# Mutating a minibinder against an Aurantimicrobium PKD domain-containing protein

Target, a PKD domain-containing protein from Aurantimicrobium: MGLLKVDNVCKPAAPAVPAPVTPVEVVYDPIDLADLASFSPQTISLSSQPAGWGVVALPVNFIASSSTHVVSGGLFGQATEVRFTPHTFEWSFGDGTATTTSQGGSRWEQLGVADFSTTSTSHVFDHAGTFTASVTVRYGVEYRIGSGGWSSVSGVLSRDASTSLVLVLSADTVLTKGDCITARDARSCP

Starting binder: MSKRRYPLRLSNDPNEPPDEFEIEARDPREKPMAKDPAEVLAKYFNADVEIVEEGDAVILRFRRR

Computed backbone of the complex, before any changes:
């Protein structure tokens, strides 16, 4: 019996090495990210509130659609599940700023907060323009074969989300006379 | 006629702006999007809004209720 449970790599079941009577211990390569290449995490979409626009000084809430999930498939003829767990979200907002979060965010209504509230994944732009926001998600990877337990895979998988274009508007006040920059009283302003 | 524009400082306090103010979208691509910002911001500021097109710019003119 040359079983060979050859760690899901097709290797010949070679005859025993001549030296010991006991079978040579087959040292299987640990399953690594390359072995799991046929399994991919779900695609990540990046969206914002408001959708596609913002206003200088008001938060834009960014949401990356990524959570722990399982992908089913086969590995060397055995039913296999791969679990992707997002650990890190690396944001770029297109205005030269960047940040890192442990979550992909949620919509304002899901958080139970008012529109334009600050969130863990929100960003405030300090000037008007068109900005391209992006996020890279880094995943931990686990697998299981059959009904077994989960085994961790060394390394981290990174995936870029789609980009999100944000048109940021500016605000002005219109005055006919006087200095009314901070005034809410319109007696000296139309 | 003789109107002057000043930078409007906004914050996440919808009551901070004066009773009348404008938000300007200067990119031509912004014309198709002006309706959604107008509706969302009118609700946020509790204001009436008028959408005004001036050349390639779209101006959202707010008057607080």
């Amino acid at each position: 019996m040359g079983l060979l449970k050859v760690d899901n790599v097709c290797k010949p079941a070679a005859p025993a090495v001549p030296a010991p009577v006991t079978p040579v211990e087959v040292v299987y390569d640990p399953i690594d990210l390359a072995d799991l290449a046929s399994f991919s995490p779900q695609t990540i979409s990046l969206s914002s509130q408001p959708a596609g626009w913002g206003v200088v000084a008001l938060p834009v809430n960014f949401i990356a659609s990524s959570s722990t999930h399982v992908v089913s498939g086969g590995l060397f003829g055995q039913a296999t599940e791969v679990r992707f767990t997002p650990h890190t979200f690396e944001w770029s907002f297109g205005d030269g700023t960047a940040t890192t979060t442990s979550q992909g965010g949620s919509r304002w209504e899901q958080l139970g907060v008012a529109d334009f509230s600050t969130t863990s994944t929100s960003h405030v732009f300090d000037h008007a323009g068109t900005f391209t926001a992006s996020v890279t998600v880094r995943y931990g990877v686990e697998y299981r074969i059959g009904s077994g337990g989960w085994s961790s895979v060394s390394g981290v998988l990174s995936r870029d989300a789609s980009t999100s274009l944000v048109l940021v508007l500016s605000a002005d006040t219109v005055l006919t006379k006087g200095d009314c920059i901070t005034a809410r009283d319109a007696r000296s302003c139309p | 006629m003789s109107k002057r524009r000043y930078p409007l400082r906004l914050s996440n306090d919808p009551n901070e702006p004066p009773d009348e103010f404008e938000i300007e979208a200067r990119d031509p691509r912004e014309k198709p999007m002006a309706k959604d910002p107008a509706e969302v911001l009118a609700k946020y500021f509790n204001a009436d809004v008028e959408i005004v097109e001036e050349g390639d710019a779209v101006i959202l003119r707010f008057r607080r209720r």

All structures and binding outcomes here come from computation, not experiment.

## Round 1: M33V and D36E

Q: Are M33V and D36E a predicted help to binding, a hindrance, or neither?

A: A help, and this becomes the incumbent, the best design so far. Loop residue M33 rests on target W53, but the shorter valine makes no lasting contact. In the helix, D36 hydrogen-bonds to target W53, whereas glutamate only grazes it and target A51. Elsewhere, a salt bridge from binder E16 to target R187 appears, and one from binder R5 to target D172 disappears. These contacts do not clearly explain the gain.

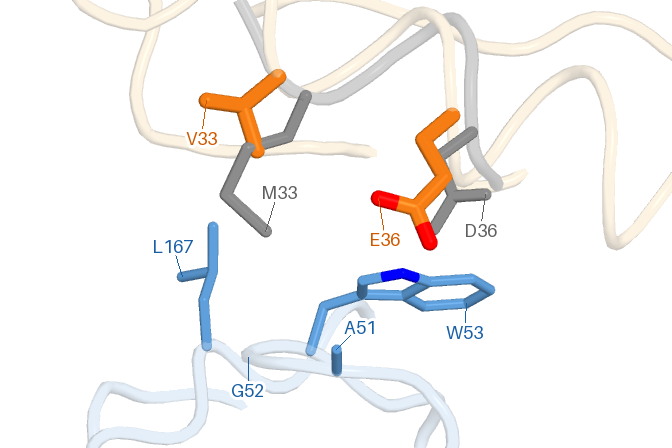
M33V and D36E (old side chains gray, new orange) beside target A51, G52, W53 and L167 (blue). In every panel, a dashed line is a polar contact in that particular model; a bond that most other predictions lack is treated as absent in the text.

## Round 2: R64E

Q: Does R64E raise predicted binding?

A: It doesn't; it lowers it sharply. Strand residue R64 sits near target R184, so reversing its charge might seem helpful. Yet glutamate finds no steady partner, the binder shifts, and its backbone hydrogen bonds to target L175 and A171 break. Simple charge pairing does not explain this.

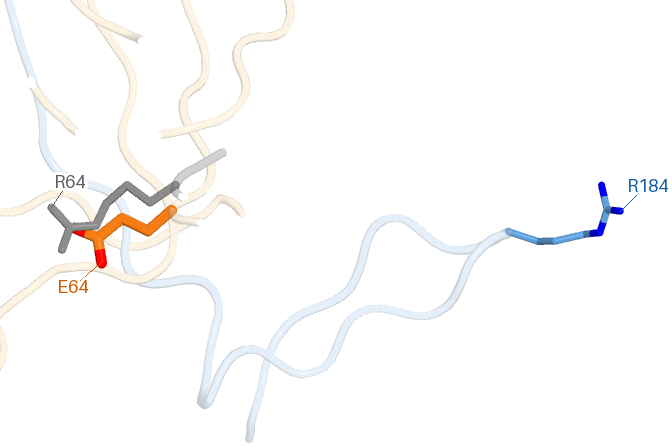
R64E beside target R184.

## Round 3: Y44D

Q: With Y44D, would modelled binding suffer?

A: Yes, severely. Helix residue Y44 lies against target F116, and with aspartate the binder cannot be placed reliably. A short, charged side chain probably cannot replace that aromatic packing.

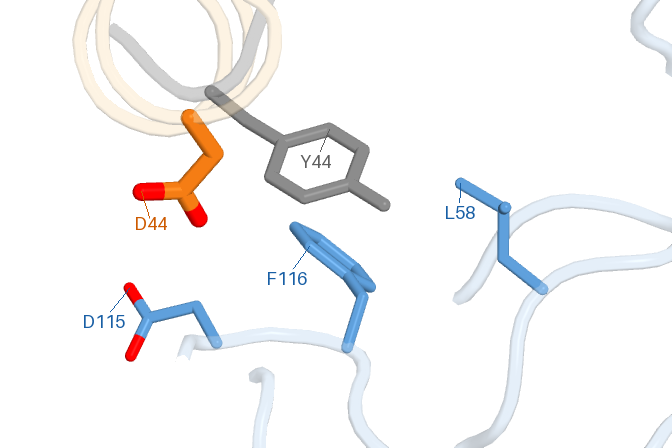
Y44D with target L58, D115 and F116.

## Round 4: A25L

Q: In what direction, if any, does A25L move predicted binding?

A: Upward, and it joins the incumbent. In the second strand, both side chains touch target L169, but leucine plausibly covers this hydrophobic surface better. Binder E30 also gains contact with target L167 and L169, and binder E36 with target W53, although salt bridges to target R184 and R187 disappear.

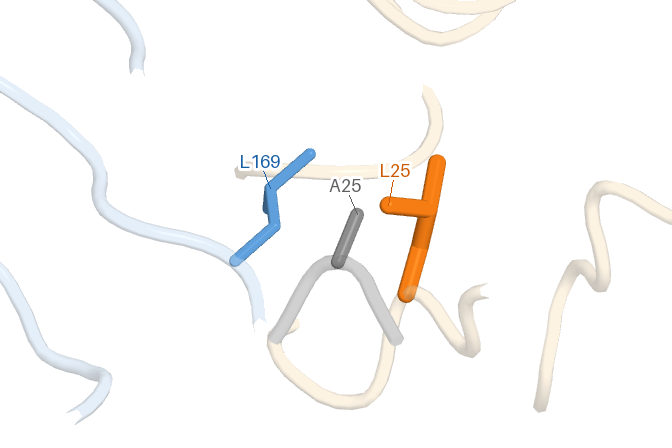
A25L beside target L169.

## Round 5: L8P and E30F

Q: Is it true that L8P and E30F leave computed binding unaffected?

A: No, it drops steeply. Loop residue L8 forms a backbone hydrogen bond with target A171; proline instead meets target V56 and A57 as the binder moves. In another loop, F30 keeps target L167 but trades L169 for W53. Proline's missing amide hydrogen may disrupt backbone pairing, though neither mutation is tested alone.

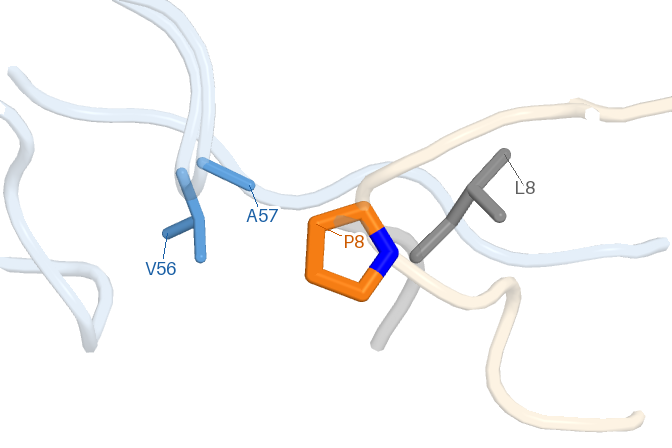
L8P with target V56 and A57, the old binder overlaid on the new pose.

## Round 6: L8Y and L41A

Q: Should L8Y and L41A go into affinity maturation?

A: No; they are predicted to undermine binding badly, and no dependable pose emerges. Binder L8 ordinarily touches target A171 and D172, while helix residue L41 covers target W53, V55 and F116. Tyrosine may crowd the first site, and alanine may leave a cavity at the second.

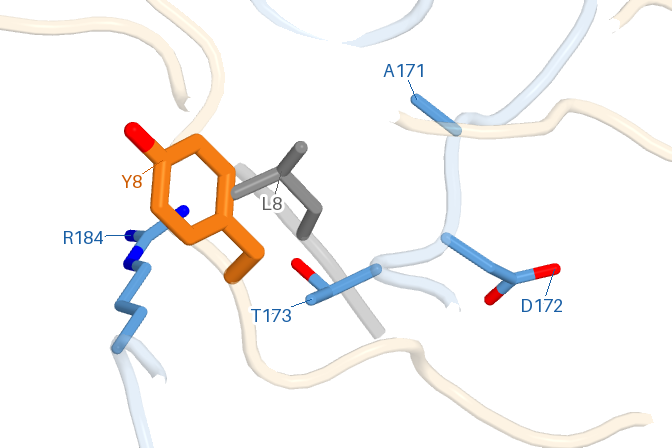
L8Y overlaid on the earlier pose, with target A171, D172, T173 and R184.

## Round 7: N12P and F45Y

Q: What is the verdict on N12P and F45Y: help, hindrance, or neither?

A: A predicted help, and both enter the incumbent. Loop position 12 moves from target F116 to L58. Helix position 45, previously without a steady contact, now brushes that same leucine. Proline may stiffen the loop against this nonpolar spot, but the credit cannot be divided.

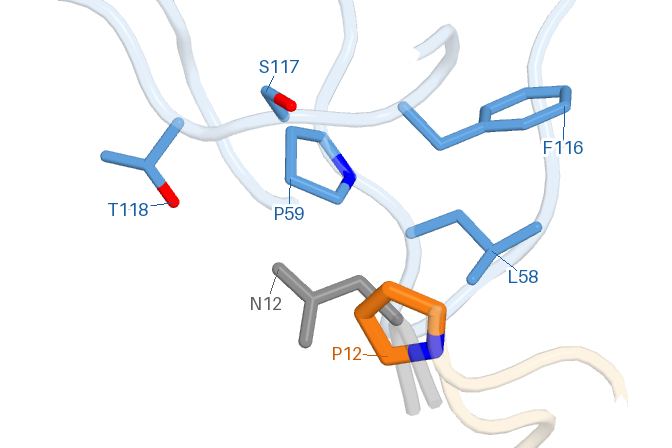
N12P with target L58, P59, F116, S117 and T118.

## Round 8: P37V and V40Y

Q: Do P37V and V40Y raise modelled binding?

A: They don't; they lower it. In the helix, V37 retains proline's contacts with target W53 and L169. Binder Y40 keeps target W53 and F116 and adds P50 and D115, but binder L41 loses target V55. The extra bulk may disturb the helix's seating despite reaching more residues.

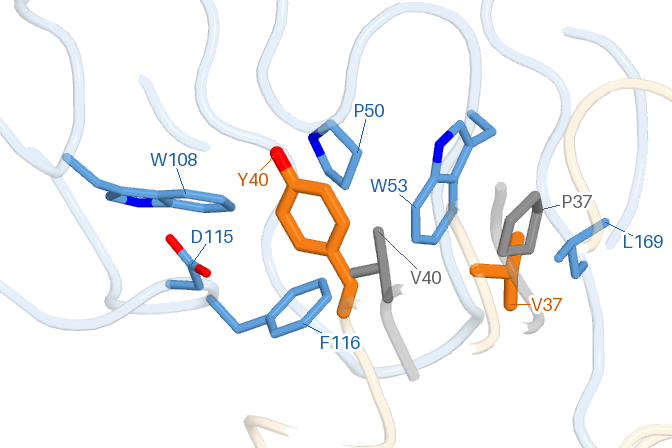
P37V and V40Y with target P50, W53, D115, F116 and L169.

## Round 9: R29E

Q: If R29E were made, would predicted binding suffer?

A: No, it would hold about steady, so the incumbent stays. Loop residue R29 has no lasting contact, and glutamate only skims target T130 and L167. This position seems too peripheral for its charge to matter much.

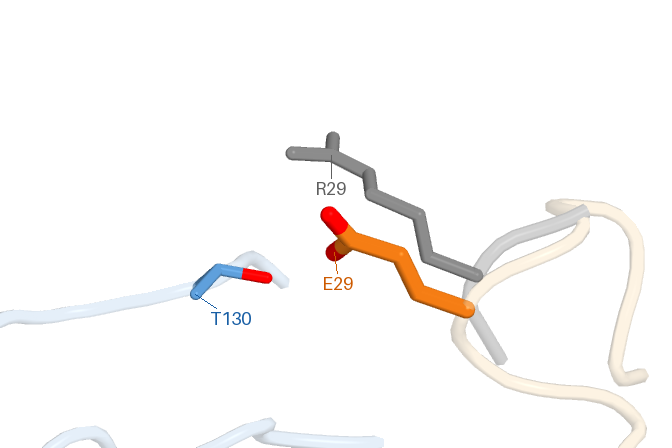
R29E beside target T130.

## Round 10: P18N and P37L

Q: Which way, if any, do P18N and P37L move computed binding?

A: Far downward, leaving the binder's placement uncertain. Loop residue P18 only grazes target T173, whereas helix residue P37 sits against target W53 and L169. Leucine may be too large there, or losing two prolines may loosen the binder.

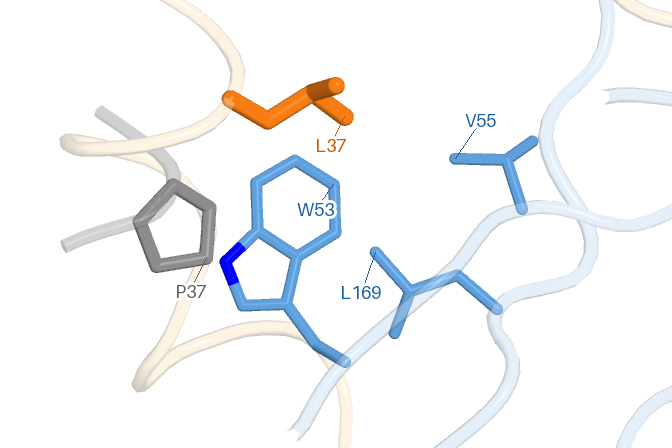
P37L with target W53, V55 and L169.

## Round 11: L25F and E30D

Q: Is predicted binding unaffected by L25F and E30D?

A: Yes, essentially, and neither is kept. Strand residue F25 retains target L169 and adds A171, while loop position 30 switches from target L167 to L169. The site appears to accept a larger hydrophobic side chain, though the two effects could cancel.

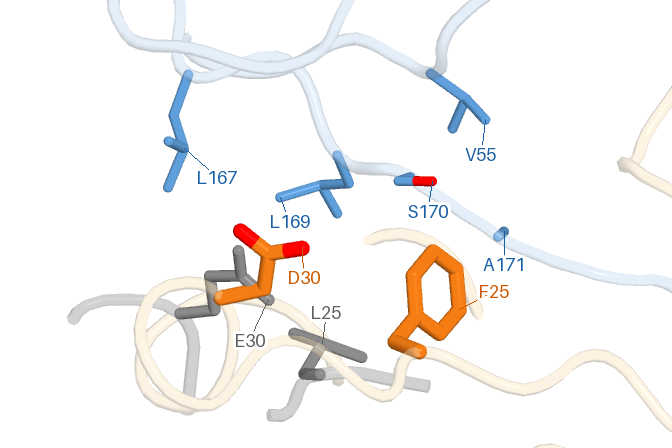
L25F and E30D with target V55, L167, L169 and A171.

## Round 12: M1Q and P37F

Q: Do M1Q and P37F belong in affinity maturation?

A: No; they greatly weaken modelled binding. At the binder's tip, glutamine only brushes target T176, where methionine packed. Helix residue F37 adds target V55 and A171 to W53 and L169, but the binder slides: its E22 backbone now pairs with target V174, and its E24 with target D172. The bulky ring may force this slip.

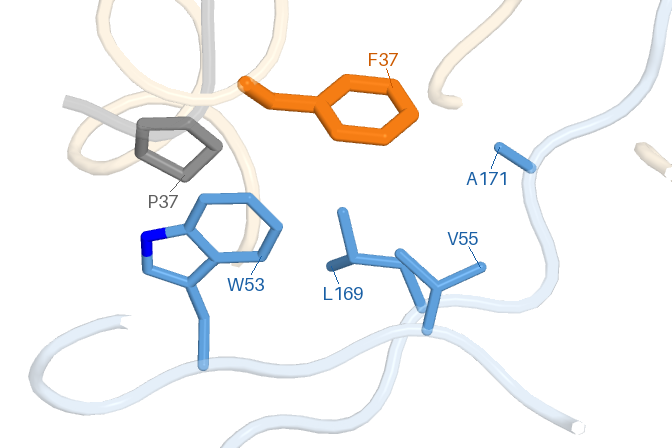
P37F with target W53, V55, L169 and A171.

## Round 13: K3R

Q: Is K3R a help, a hindrance, or neither?

A: A large predicted hindrance. Both side chains at this loop position touch target V174 and T176. However, binder Y6 loses target P190, and binder L8 stops packing against target A171 and D172. The local contacts do not explain why so conservative a mutation costs so much.

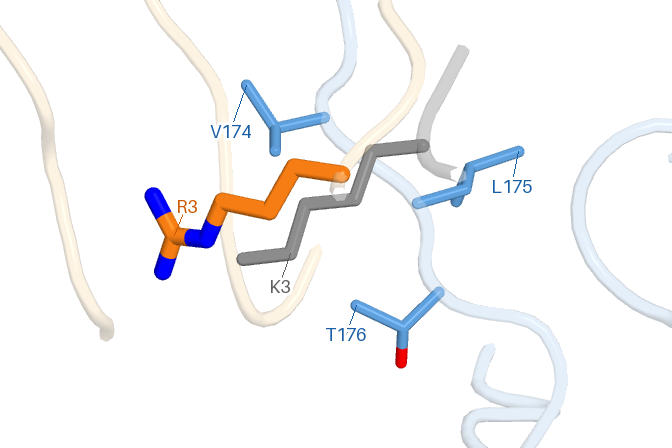
K3R with target V174, L175 and T176.

## Round 14: Y6R and E36I

Q: Do Y6R and E36I raise computed binding?

A: They don't; it plunges, and no trustworthy complex emerges. Strand residue Y6 pairs with the backbone of target T173 and rests on target L175 and P190, nonpolar partners that probably suit arginine poorly. In the helix, isoleucine cannot reproduce the side-chain hydrogen bonding available to E36, which is bonded to target W53. Either change could be responsible.

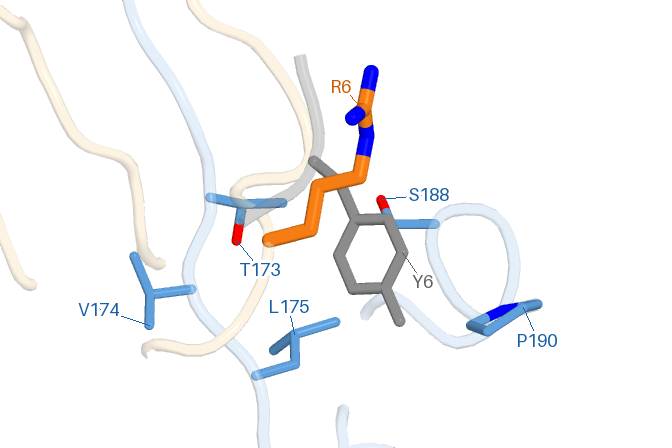
Y6R overlaid on the earlier pose, with target T173, L175 and P190.

## Round 15: P12G and L25V

Q: Would modelled binding suffer with P12G and L25V?

A: Yes, it would. Glycine hardly reaches target L58, where the loop's proline packed. Strand residue V25 still touches target L169, but binder P37 loses that residue and binder E36 loses target W53. A floppier loop and thinner packing may both contribute.

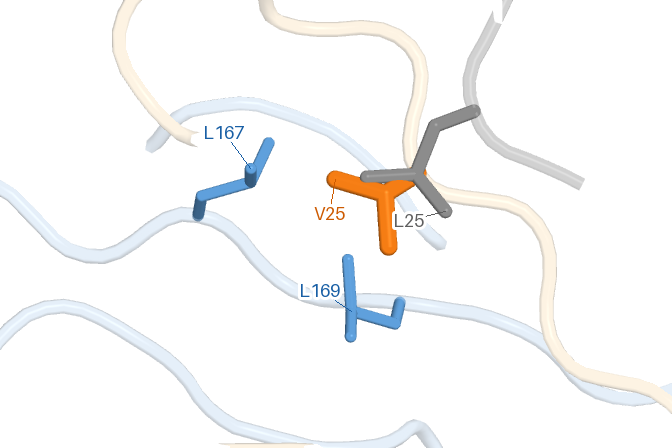
L25V with target L167 and L169.

## Round 16: R9M and L10V

Q: In what direction, if any, do R9M and L10V move predicted binding?

A: Steeply downward, with the binder displaced. In this loop, methionine keeps arginine's contact with target A57 but cannot form its salt bridge to target D126. Valine loses leucine's hold on target L58 and A171. Both charge and reach plausibly matter.

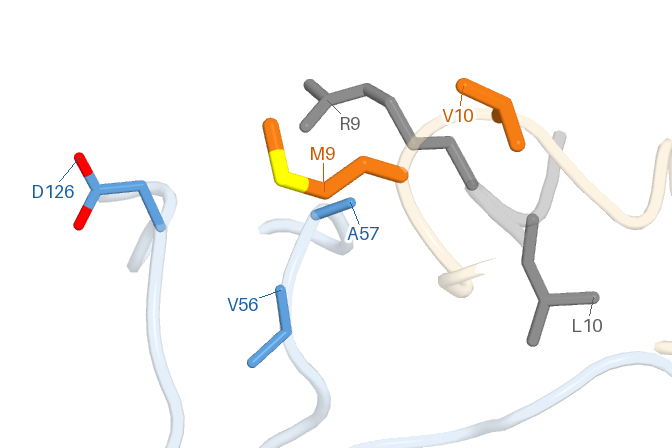
R9M and L10V with target V56, A57 and D126, the old binder overlaid on the new pose.

## Round 17: P12N and L41Y

Q: Do P12N and L41Y leave computed binding unaffected?

A: No, it falls greatly, with no convincing placement. Restoring asparagine removes the loop proline that meets target L58. In the helix, tyrosine may overfill leucine's place among target W53, V55 and F116. Together with round 6, this suggests a size preference, though both rounds include a second mutation.

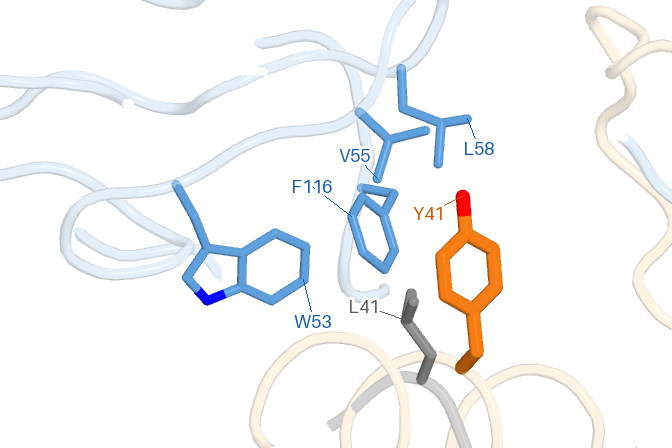
L41Y with target W53, V55, L58 and F116.

## Round 18: E22D and I23V

Q: Should E22D and I23V go into affinity maturation?

A: No; they are expected to undermine binding severely. Both shorten side chains in the second strand. Position 22 switches its backbone hydrogen bond from target D172 to V174, while position 23 keeps target A171 but loses L169. Reduced packing may let the strand slip out of register.

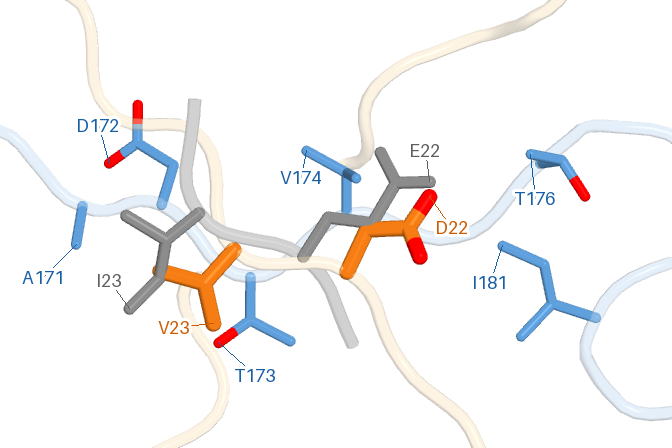
E22D and I23V with target A171, D172 and V174, the old binder overlaid on the new pose.

## The resulting design

The best design carries N12P, A25L, M33V, D36E and F45Y, and is predicted to bind far better than the start.

Its sequence: MSKRRYPLRLSPDPNEPPDEFEIELRDPREKPVAKEPAEVLAKYYNADVEIVEEGDAVILRFRRR

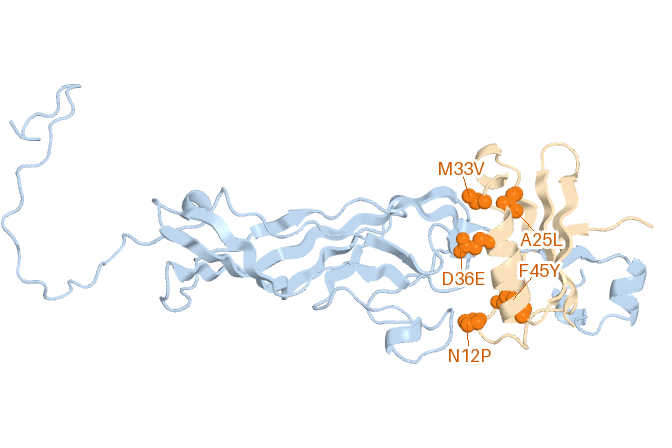
The final complex, target pale blue and binder pale orange, with side chains that differ from the start as orange spheres.

## What this target wants

The predictions favor backbone pairing along target A171 to L175, through binder R4, Y6, L8 and E22. Around it, they favor lysine at binder position 3, an aromatic ring at 6, leucine at 8 and 10, a positive charge at 9 facing target D126, and proline at 12 beside target L58. Target L169 appears to want substantial hydrophobic partners such as binder I23 and L25.

On target W53, V55 and F116, the predictions favor a closely fitted binder helix: hydrogen-bonding E36, compact P37 and V40, medium-sized L41 and aromatic Y44. Many of these preferences rest on paired mutations and remain tentative.

They disfavor extra bulk at binder positions 37, 40 and 41, shortened hydrophobic anchors, charges replacing the interface tyrosines, and changes that shift the strand pairing. Even conservative or electrostatically appealing mutations, such as K3R and R64E, can cost much predicted binding.